Scientist: How does an antibody grip a site where greasy helical side chains lie beside a loop offering backbone groups, serines and an aspartate? The target is a carrier domain-containing protein, and the binder is an antibody Fv.

The target sequence: MSLTHGKLIGYLRESLNIAHADSESELFSSGLLDSVSMVNLLAFVEQTTGLAIRAEDVTLENFDTPSRIIRFAEASA

The starting heavy and light chains: VH: EVQLVESGGGLVQPGGSLRLSCAASGFTLSRYEMHWVRQAPGKGLEWVASILPGRGSISYADSVKGRFTISADTSKNTAYLQMNSLRAEDTAVYYCARHGFDEGPFALAYWGQGTLVTVSS VL: DIQMTQSPSSLSASVGDRVTITCRASQSSYYLLAWYQQKPGKAPKLLIYSASSRPSGVPSRFSGSRSGTDFTLTISSLQPEDFATYYCQQLSSSSGGWFTFGQGTKVEIK

Folding the sequences together gives this model.
Amino acid sequence: MSLTHGKLIGYLRESLNIAHADSESELFSSGLLDSVSMVNLLAFVEQTTGLAIRAEDVTLENFDTPSRIIRFAEASA
Amino acid sequence: EVQLVESGGGLVQPGGSLRLSCAASGFTLSRYEMHWVRQAPGKGLEWVASILPGRGSISYADSVKGRFTISADTSKNTAYLQMNSLRAEDTAVYYCARHGFDEGPFALAYWGQGTLVTVSS
Amino acid sequence: DIQMTQSPSSLSASVGDRVTITCRASQSSYYLLAWYQQKPGKAPKLLIYSASSRPSGVPSRFSGSRSGTDFTLTISSLQPEDFATYYCQQLSSSSGGWFTFGQGTKVEIK
């Protein structure tokens, strides 16, 4: 039920093919992920946490780095 | 200021080929997902293809797979659509568009003016 | 699989009318939908993203809402410049994240 840095980085590397991701890598603003990968990332976060992510919350502030995604998931729990 | 300018449209016979260009200005092409969307005369919008040039990821609509190739030249800040084996049903205005996270994630916030492709014998 | 059904295909209305256009997804797994306005001879213009958010410069009379798989665009008081064709569009997570437009709704002057 919890999303850890290890789970998230593992997913980014193995499923979304981002070999050098770390907790501060800019996923969307640097052009590492496309729209399809973003939808898959959102689904992974929902499946791992049990959250229902609202479209309004899909922002760079909440999702552009692994650290921001973790913070968002923790604040939303 | 973001601008997108399509070119390369024209009249072509069935079975022929044509290459469309989308010249981008006001942003770095490699960081943004670019799309081709077409509209047949009197019809609705149909998504055709997308590319994220920095990542190299590419997607196609089923109706064009194997016939169309999307590409980008980041040194020229230009995206391309190579269209081969053209059919009458490919007749349309072709738009290029950019998605934008800041202006609407997953939405096509910026559009070019379109270029007309006519496929007829 | 996933299809967008947009209704009505056309409507006639007068300036000042409240206009409602609906898109229905065939599945309930979507949370991202956009609305576009297109005038004859022009490229589409983004009106609404993320189902209900309005980009800068879009008049407040345009609003979007969602109920389950039904998405609605509302024009609260139709203006002369609002006579156009409107399209919904979504990105689906099933079958590889396909981009799908609705069939369009033409709004004409009565």
């Amino acid at each position: 039920m919890s999303l850890t840095h290890g789970k998230l980085i593992g997913y980014l590397r193995e499923s979304l093919n981002i070999a050098h991701a770390d907790s501060e890598s800019e996923l969307f603003s640097s052009g590492l992920l496309d729209s399809v990968s973003m939808v898959n990332l959102l689904a992974f976060v929902e499946q791992t946490t049990g959250l229902a992510i609202r479209a309004e919350d899909v922002t760079l502030e909440n999702f552009d780095t692994p650290s921001r995604i973790i913070r968002f998931a923790e604040a939303s729990a | 200021e973001v601008q997108l300018v399509e070119s390369g449209g024209g009249l072509v016979q069935p079975g022929g080929s044509l290459r469309l260009s989308c010249a981008a200005s006001g942003f770095t092409l490699s960081r943004y997902e670019m799309h081709w969307v077409r509209q047949a005369p009197g019809k609705g919008l149909e998504w055709v293809a997308s590319i994220l040039p920095g990542r190299g990821s590419i997607s196609y609509a089923d109706s064009v797979k194997g016939r169309f190739t999307i590409s980008a030249d980041t040194s020229k800040n230009t995206a391309y659509l190579q269209m081969n084996s053209l059919r009458a049903e490919d007749t349309a205005v072709y738009y290029c568009a950019r998605h934008g996270f800041d202006e609407g994630p997953f939405a096509l916030a910026y559009w070019g003016q379109g270029t007309l492709v006519t496929v007829s014998s | 699989d996933i299809q967008m059904t947009q209704s009505p295909s056309s409507l006639s209305a007068s300036v000042g009318d409240r206009v409602t256009i609906t898109c229905r997804a065939s599945q309930s797994s979507y949370y991202l939908l956009a609305w576009y306005q297109q005038k004859p001879g022009k490229a589409p213009k983004l009106l609404i993203y993320s189902a209900s958010s309005r980009p800068s410069g879009v008049p407040s009379r345009f609003s979007g809402s969602r109920s389950g798989t039904d998405f609605t665009l509302t024009i609260s008081s139709l203006q002369p410049e609002d006579f156009a064709t409107y399209y919904c569009q979504q990105l689906s997570s099933s079958s590889g994240g396909w981009f799908t437009f609705g069939q369009g709704t033409k709004v004409e002057i009565k």

Colleague: It has to cover the nonpolar surface while giving buried polar groups hydrogen-bond partners. All structures and binding outcomes here are computed from modelled complexes, not measured. Numbering is sequential along each chain. Antibody residues are marked heavy or light, and unmarked ones are the target's.

Scientist: Heavy Asp102 grazes Leu60, and light Gly96 grazes Val36. Does binding get worse or better with heavy Asp102→Tyr and light Gly96→Lys?

Colleague: Most likely neither, so the start remains the running best. Neither new side chain finds a lasting contact, which suggests both sit at the margin.

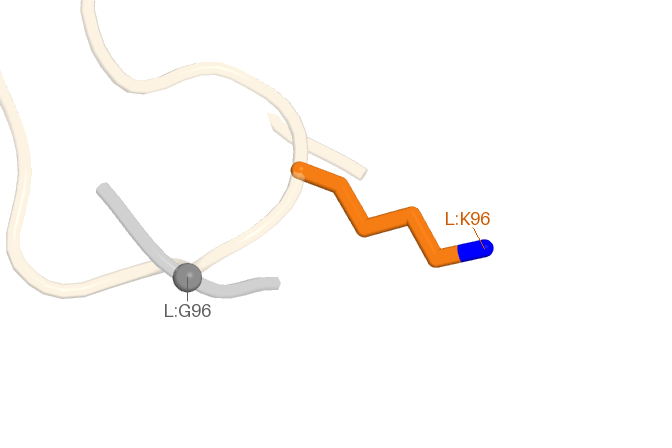
Light Gly96→Lys, with the old side chain gray and the new one orange; target residues, blue in these close-ups, are too distant to appear. Dashes in these pictures mark polar contacts in a single prediction; some don't hold up in repeat predictions, and the text doesn't count them.

Scientist: Heavy Phe101, in CDR-H3, rests against Phe28 and Leu60. Is heavy Phe101→Met affinity-enhancing, affinity-reducing or affinity-neutral?

Colleague: Affinity-enhancing in the prediction, and it becomes the running best. Methionine touches Ser29 and Leu60, heavy Pro105 reaches Leu60, and heavy Phe106 shifts from Ser35 and Val39 toward Phe28 and Val58. A flexible side chain may let the whole loop settle better than a rigid ring does.

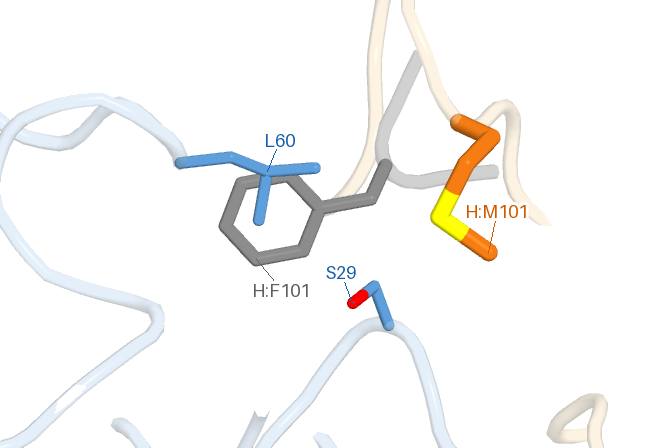
Heavy Phe101→Met beside Ser29 and Leu60.

Scientist: Heavy Glu33 hydrogen-bonds to Ser35 and its backbone, despite the like charge of nearby Asp34. Light Leu91 lies against Ser35 and Val39. Is heavy Glu33→Tyr with light Leu91→Tyr an upgrade or a downgrade?

Colleague: A large predicted downgrade. The variant cannot be placed reliably on the target. Lost hydrogen bonds or crowding around Ser35 could be responsible, but the substitutions cannot be separated.

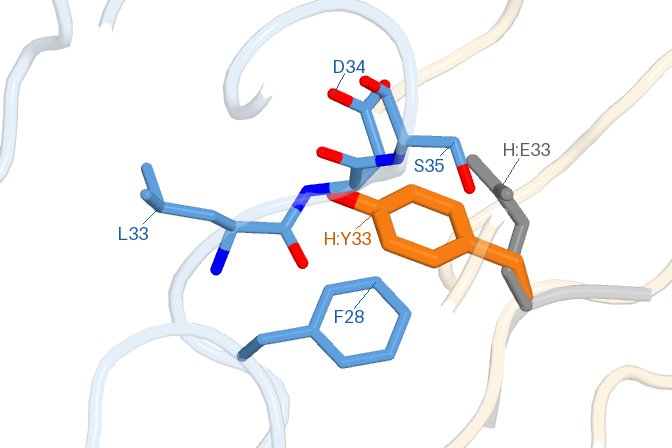
Heavy Glu33→Tyr, laid onto the earlier pose, near Phe28, Asp34 and Ser35.

Scientist: Heavy Pro105 touches Phe28 and Leu60, and light Leu32 touches Val58. Should I expect heavy Pro105→Leu and light Leu32→Met to leave binding intact, or change it?

Colleague: Expect it to stay about intact, and neither is kept. The leucine retains Leu60, while the methionine meets Val39. This looks like an even trade of nonpolar contacts.

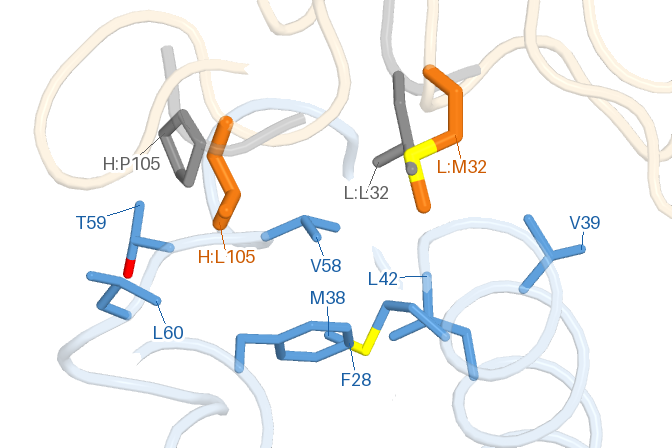
Heavy Pro105→Leu and light Leu32→Met near Phe28, Val39, Val58 and Leu60.

Scientist: In CDR-H2, heavy Leu52 covers Gly31 and Asp34. Heavy Arg55 touches Leu33 and hydrogen-bonds to the backbones of Leu16 and Leu32. Is binding worse or better with heavy Leu52→Asn and heavy Arg55→Gly?

Colleague: Much worse, most likely. Asparagine bonds to the backbones of Gly31 and Leu33, and glycine makes a backbone bond with Gly31. These apparently cannot replace the arginine's reach and positive charge near Asp34, though the asparagine may share the blame.

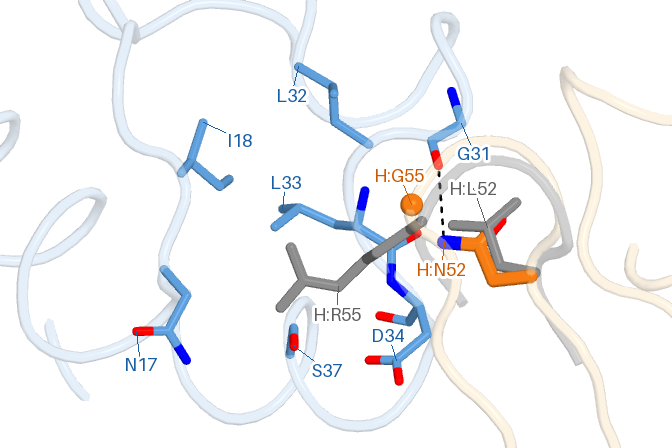
Heavy Leu52→Asn and heavy Arg55→Gly near Gly31, Leu32, Leu33 and Asp34.

Scientist: With heavy Glu33 bonded to Ser35 and heavy Leu52 over Gly31 and Asp34, how would you categorise heavy Glu33→Asn plus heavy Leu52→Val?

Colleague: Strongly affinity-reducing, by prediction, with no dependable binding geometry. Asparagine is shorter and neutral, so it may fail to reproduce the bonds to Ser35. Both variants lacking the glutamate fare badly, although each carries another substitution.

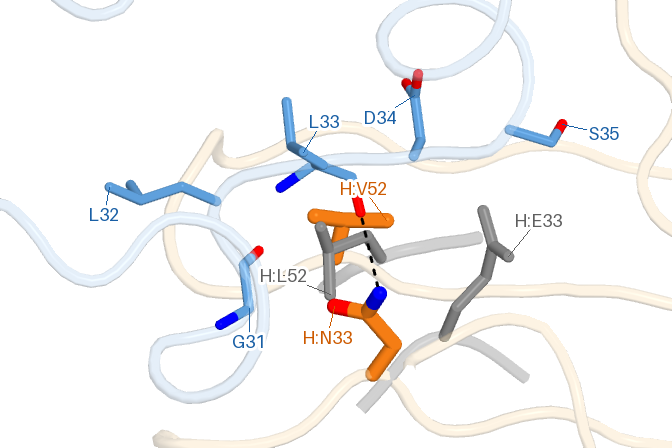
Heavy Glu33→Asn and heavy Leu52→Val near Gly31, Asp34 and Ser35.

Scientist: Heavy His99 touches Phe28, and heavy Met101 touches Ser29 and Leu60. Is heavy His99→Asp with heavy Met101→Trp an upgrade or a downgrade?

Colleague: A steep downgrade in the model. Tryptophan reaches Phe28 and Leu60, but heavy Pro105 loses both, and the aspartate has no stable partner. A charge beside this nonpolar patch and a bulky ring displacing its neighbour are both plausible costs.

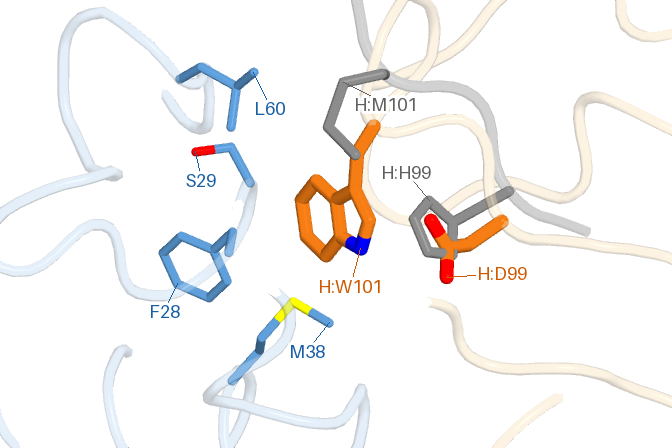
Heavy His99→Asp and heavy Met101→Trp near Phe28, Ser29 and Leu60.

Scientist: Heavy Phe106 sits against Phe28, Met38 and Val58, while light Ser50 skims Ala55, Glu56 and Val58. Will heavy Phe106→Pro and light Ser50→Asn leave binding intact?

Colleague: They are predicted to change it for the worse. Asparagine bonds to the backbones of Ala55 and Val58, but proline makes no lasting contact, and heavy His99 and heavy Pro105 leave Phe28. Uncovering that hydrophobic surface probably outweighs the new bonds.

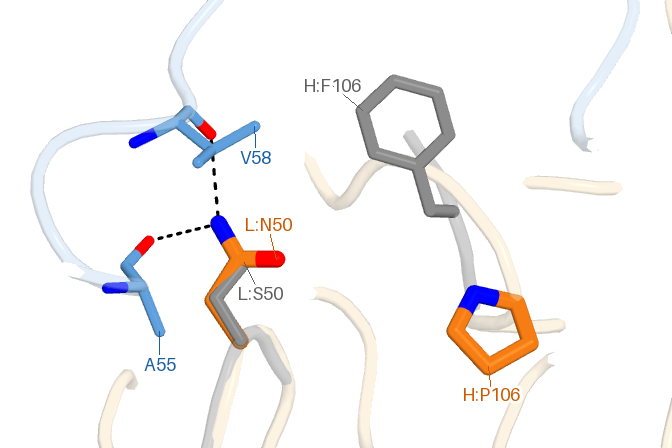
The variant with heavy Phe106→Pro and light Ser50→Asn, near Ala55 and Val58.

Scientist: Light Ser29, in CDR-L1, has no regular contact with the target. Is binding worse or better with light Ser29→Thr?

Colleague: Most likely neither, and it is not kept. Threonine also stays clear of the target, so its extra methyl presumably has nothing to cover.

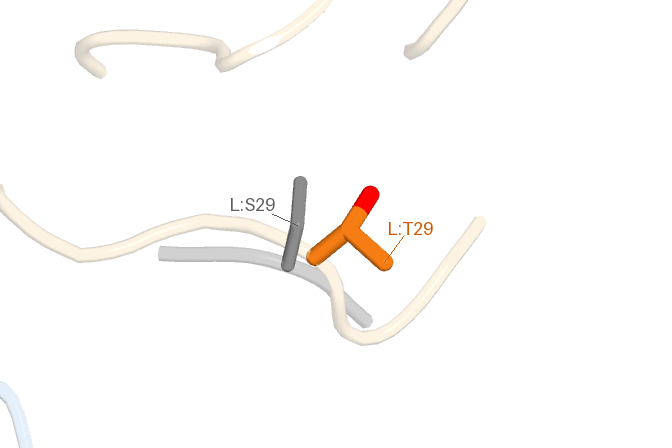
Light Ser29→Thr, with no target residue close enough to be drawn.

Scientist: Heavy Ser57 lies against Asp34. Which category fits heavy Ser57→Gln?

Colleague: Affinity-neutral, as computed, so serine stays. Glutamine hydrogen-bonds to Ser37 and the backbone of Asp34. Such bonds may only repay the cost of shedding water and immobilising a longer side chain.

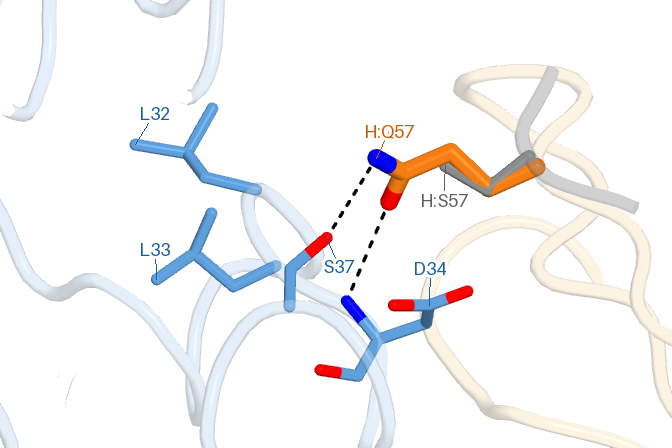
Heavy Ser57→Gln near Asp34 and Ser37.

Scientist: Heavy Leu52 covers Gly31 and Asp34, and heavy Phe106 meets Phe28, Met38 and Val58. Upgrade or downgrade for heavy Leu52→Arg with heavy Phe106→Thr?

Colleague: A large predicted downgrade. The new arginine bonds to the backbones of Phe28 and Leu33, and heavy Arg55 forms a salt bridge with Asp34, yet threonine only brushes Ser35. Again, polar gains seem unable to offset lost hydrophobic cover, though the new arginine could carry its own cost.

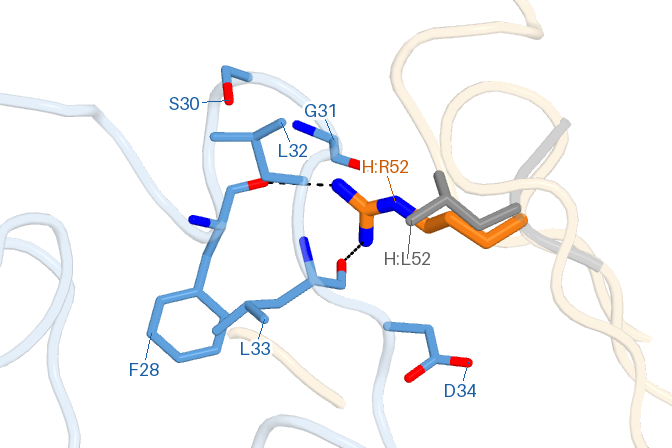
Heavy Leu52→Arg near Phe28, Gly31, Leu33 and Asp34.

Scientist: Should I expect heavy Leu52→Ala alone, at that spot over Gly31 and Asp34, to change binding?

Colleague: Expect it to remain about intact, and leucine stays. Alanine still touches Asp34, while heavy Arg55 gains a backbone bond with Gly31. The leucine's bulk appears dispensable, which points suspicion at the partner substitutions in earlier variants without clearing asparagine, valine or arginine here.

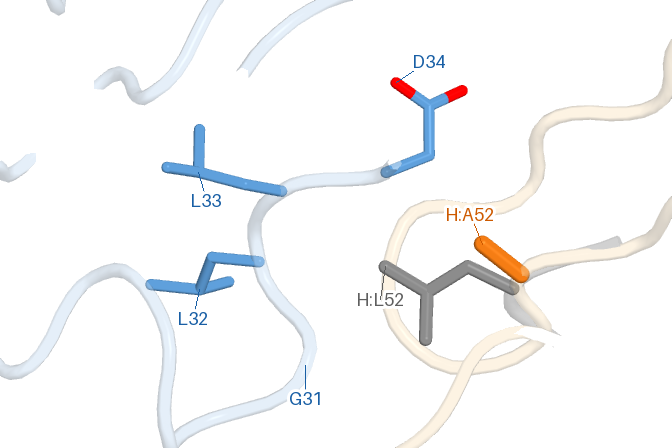
Heavy Leu52→Ala near Gly31 and Asp34.

Scientist: Heavy Gly54 makes no persistent contact, and light Ala51 touches Glu56. Does binding get worse or better with heavy Gly54→Arg and light Ala51→Thr?

Colleague: Better, most likely, and both enter the running best. Arginine bonds to the Ser30 backbone and lies along Gly31 and Leu32, while heavy Arg55 settles against Leu32 and Asp34. Threonine has no lasting contact. A long hydrogen-bond donor suits this loop and is the likelier contributor, but it is not tested alone.

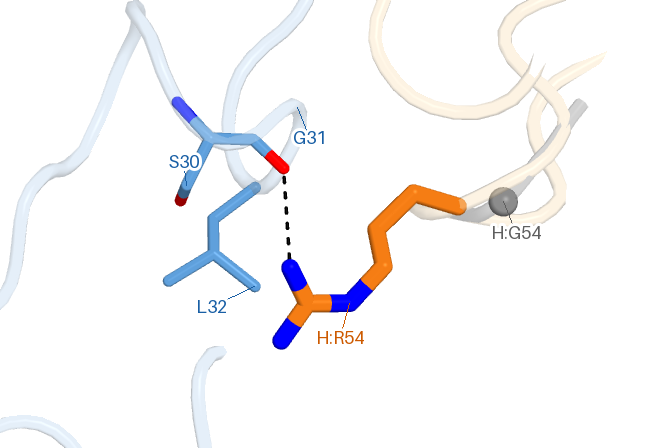
Heavy Gly54→Arg beside Ser30, Gly31 and Leu32.

Scientist: Heavy His99 touches Phe28, and light Ser50 now just grazes Ala55. How would you categorise heavy His99→Leu with light Ser50→Ile?

Colleague: Predicted to be affinity-enhancing, and this pair joins the running best. Leucine keeps the Phe28 contact, and isoleucine rests on Ala55 and Val58. Both put hydrocarbon in place of a polar group facing nonpolar surface, so either could help.

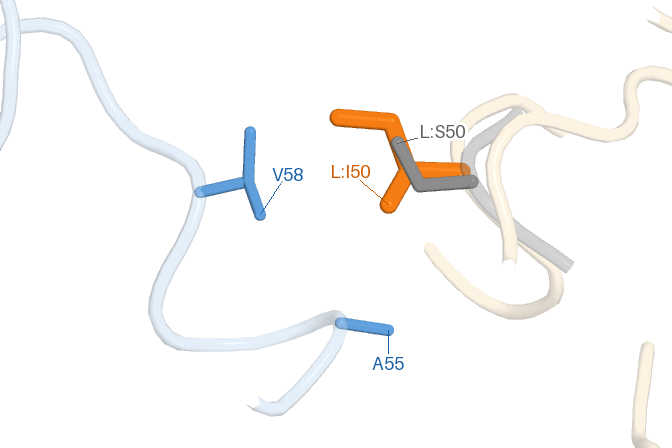
Light Ser50→Ile beside Ala55 and Val58.

Scientist: Heavy Arg31 touches Ser30 and bonds to the Ser29 backbone. Heavy Phe106 now covers Ser35, Met38, Val39 and Val58. Is heavy Arg31→Asn with heavy Phe106→Met an upgrade or a downgrade?

Colleague: Neither; a sideways move in the prediction, and not kept. Asparagine touches Ser30 without the backbone bond. Methionine covers Ser35, Met38, Val39 and Leu42, suggesting that a sizeable nonpolar chain can stand in for the ring.

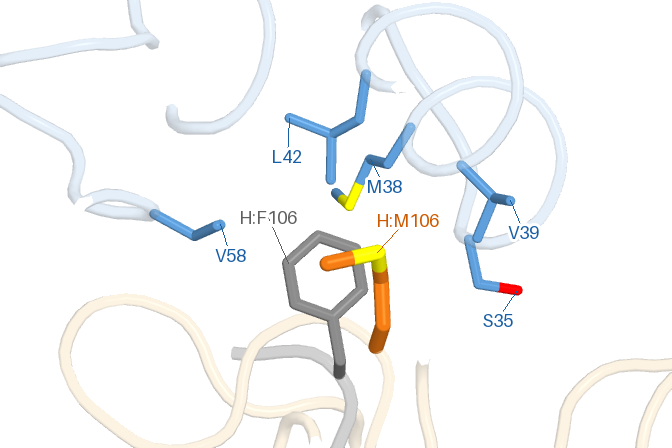
Heavy Phe106→Met near Ser35, Met38, Val39 and Leu42.

Scientist: Heavy Phe106 has those same contacts, and light Tyr30 touches Ala43. Will heavy Phe106→Tyr and light Tyr30→Leu leave binding intact?

Colleague: About intact, the model suggests, so the running best stands. The new tyrosine meets Phe28, Ser35 and Met38, probably preserving enough cover. The leucine loses Ala43, apparently at little cost.

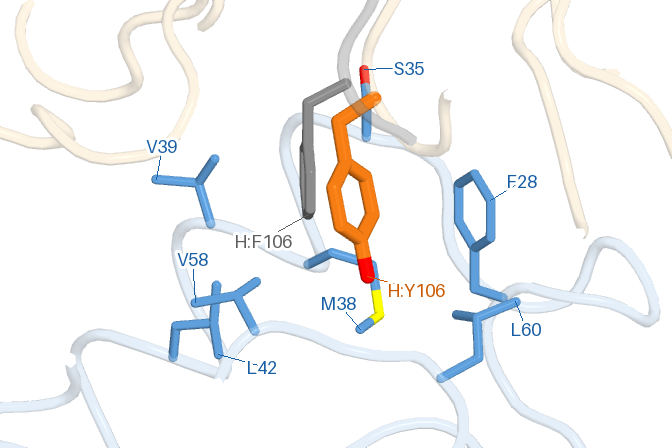
Heavy Phe106→Tyr near Phe28, Ser35 and Met38.

Scientist: Light Tyr31 touches Val58, and light Ile50 touches Ala55 and Val58. Is binding worse or better with light Tyr31→Gly and light Ile50→Ser?

Colleague: Most likely neither, and they are not kept. Serine touches Ala55 and glycine grazes it, while light Tyr30 gains a backbone bond to Ala55 and light Leu32 moves against it. Either that rearrangement compensates, or heavy Leu99 supplies more of the earlier gain than the isoleucine does.

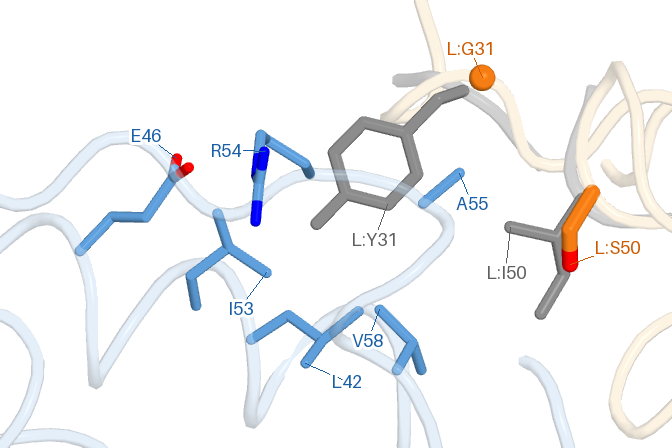
Light Tyr31→Gly and light Ile50→Ser near Ala55 and Val58.

Scientist: Heavy Gly100 skims Phe28, and heavy Asp102 skims Leu60. Which category fits heavy Gly100→Ser with heavy Asp102→Leu?

Colleague: Affinity-reducing, by prediction. Neither new residue holds a contact, and heavy Phe106 loses Val58. The loop may need glycine's backbone freedom, but the contacts do not settle the cause.

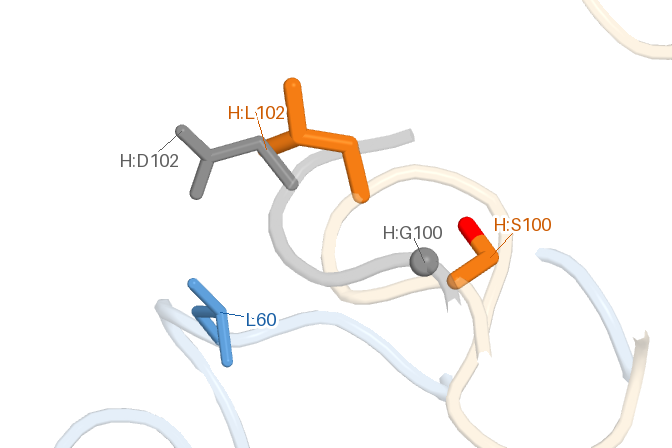
Heavy Gly100→Ser and heavy Asp102→Leu near Leu60.

Scientist: Which design is best overall?

Colleague: The one carrying heavy Gly54→Arg, heavy His99→Leu, heavy Phe101→Met, light Ser50→Ile and light Ala51→Thr. It is predicted to bind far better than the start, with a confidently modelled interface.

Its sequences: VH: EVQLVESGGGLVQPGGSLRLSCAASGFTLSRYEMHWVRQAPGKGLEWVASILPRRGSISYADSVKGRFTISADTSKNTAYLQMNSLRAEDTAVYYCARLGMDEGPFALAYWGQGTLVTVSS VL: DIQMTQSPSSLSASVGDRVTITCRASQSSYYLLAWYQQKPGKAPKLLIYITSSRPSGVPSRFSGSRSGTDFTLTISSLQPEDFATYYCQQLSSSSGGWFTFGQGTKVEIK

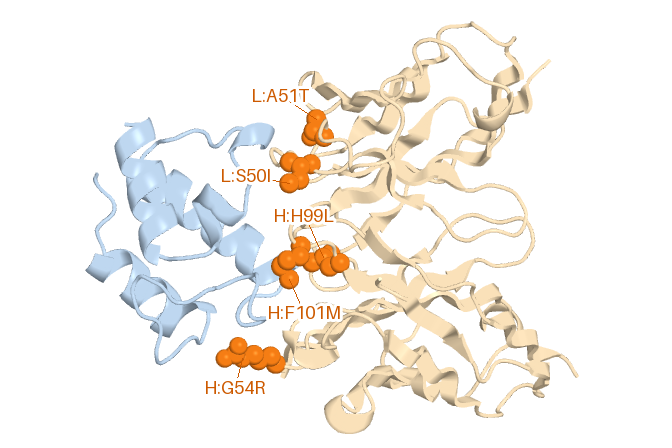
The final complex, with the target pale blue, the binder pale orange and side chains that differ from the start as orange spheres.

Scientist: What does this target want from a binder?

Colleague: At the loop from Ser29 to Asp34, the predictions favor long donors that reach the backbone, namely heavy Arg54 and heavy Arg55, with heavy Glu33 bonding to neighbouring Ser35. Over Phe28 and Leu60 they favor nonaromatic hydrophobes, heavy Leu99 and flexible heavy Met101. Against Met38 and Val39, heavy position 106 suits phenylalanine, methionine or tyrosine. Light Leu91 adds cover at Ser35 and Val39, while the light-chain contacts around Ala55 and Val58 seem more forgiving.

Though the evidence comes mostly from paired substitutions, the predictions argue against replacing heavy Glu33, heavy Arg55 or heavy Gly100, shrinking heavy Phe106 to proline or threonine, or putting negative charge and bulky rings beside Phe28. They do not reward extra hydrogen bonds when hydrophobic cover is given up.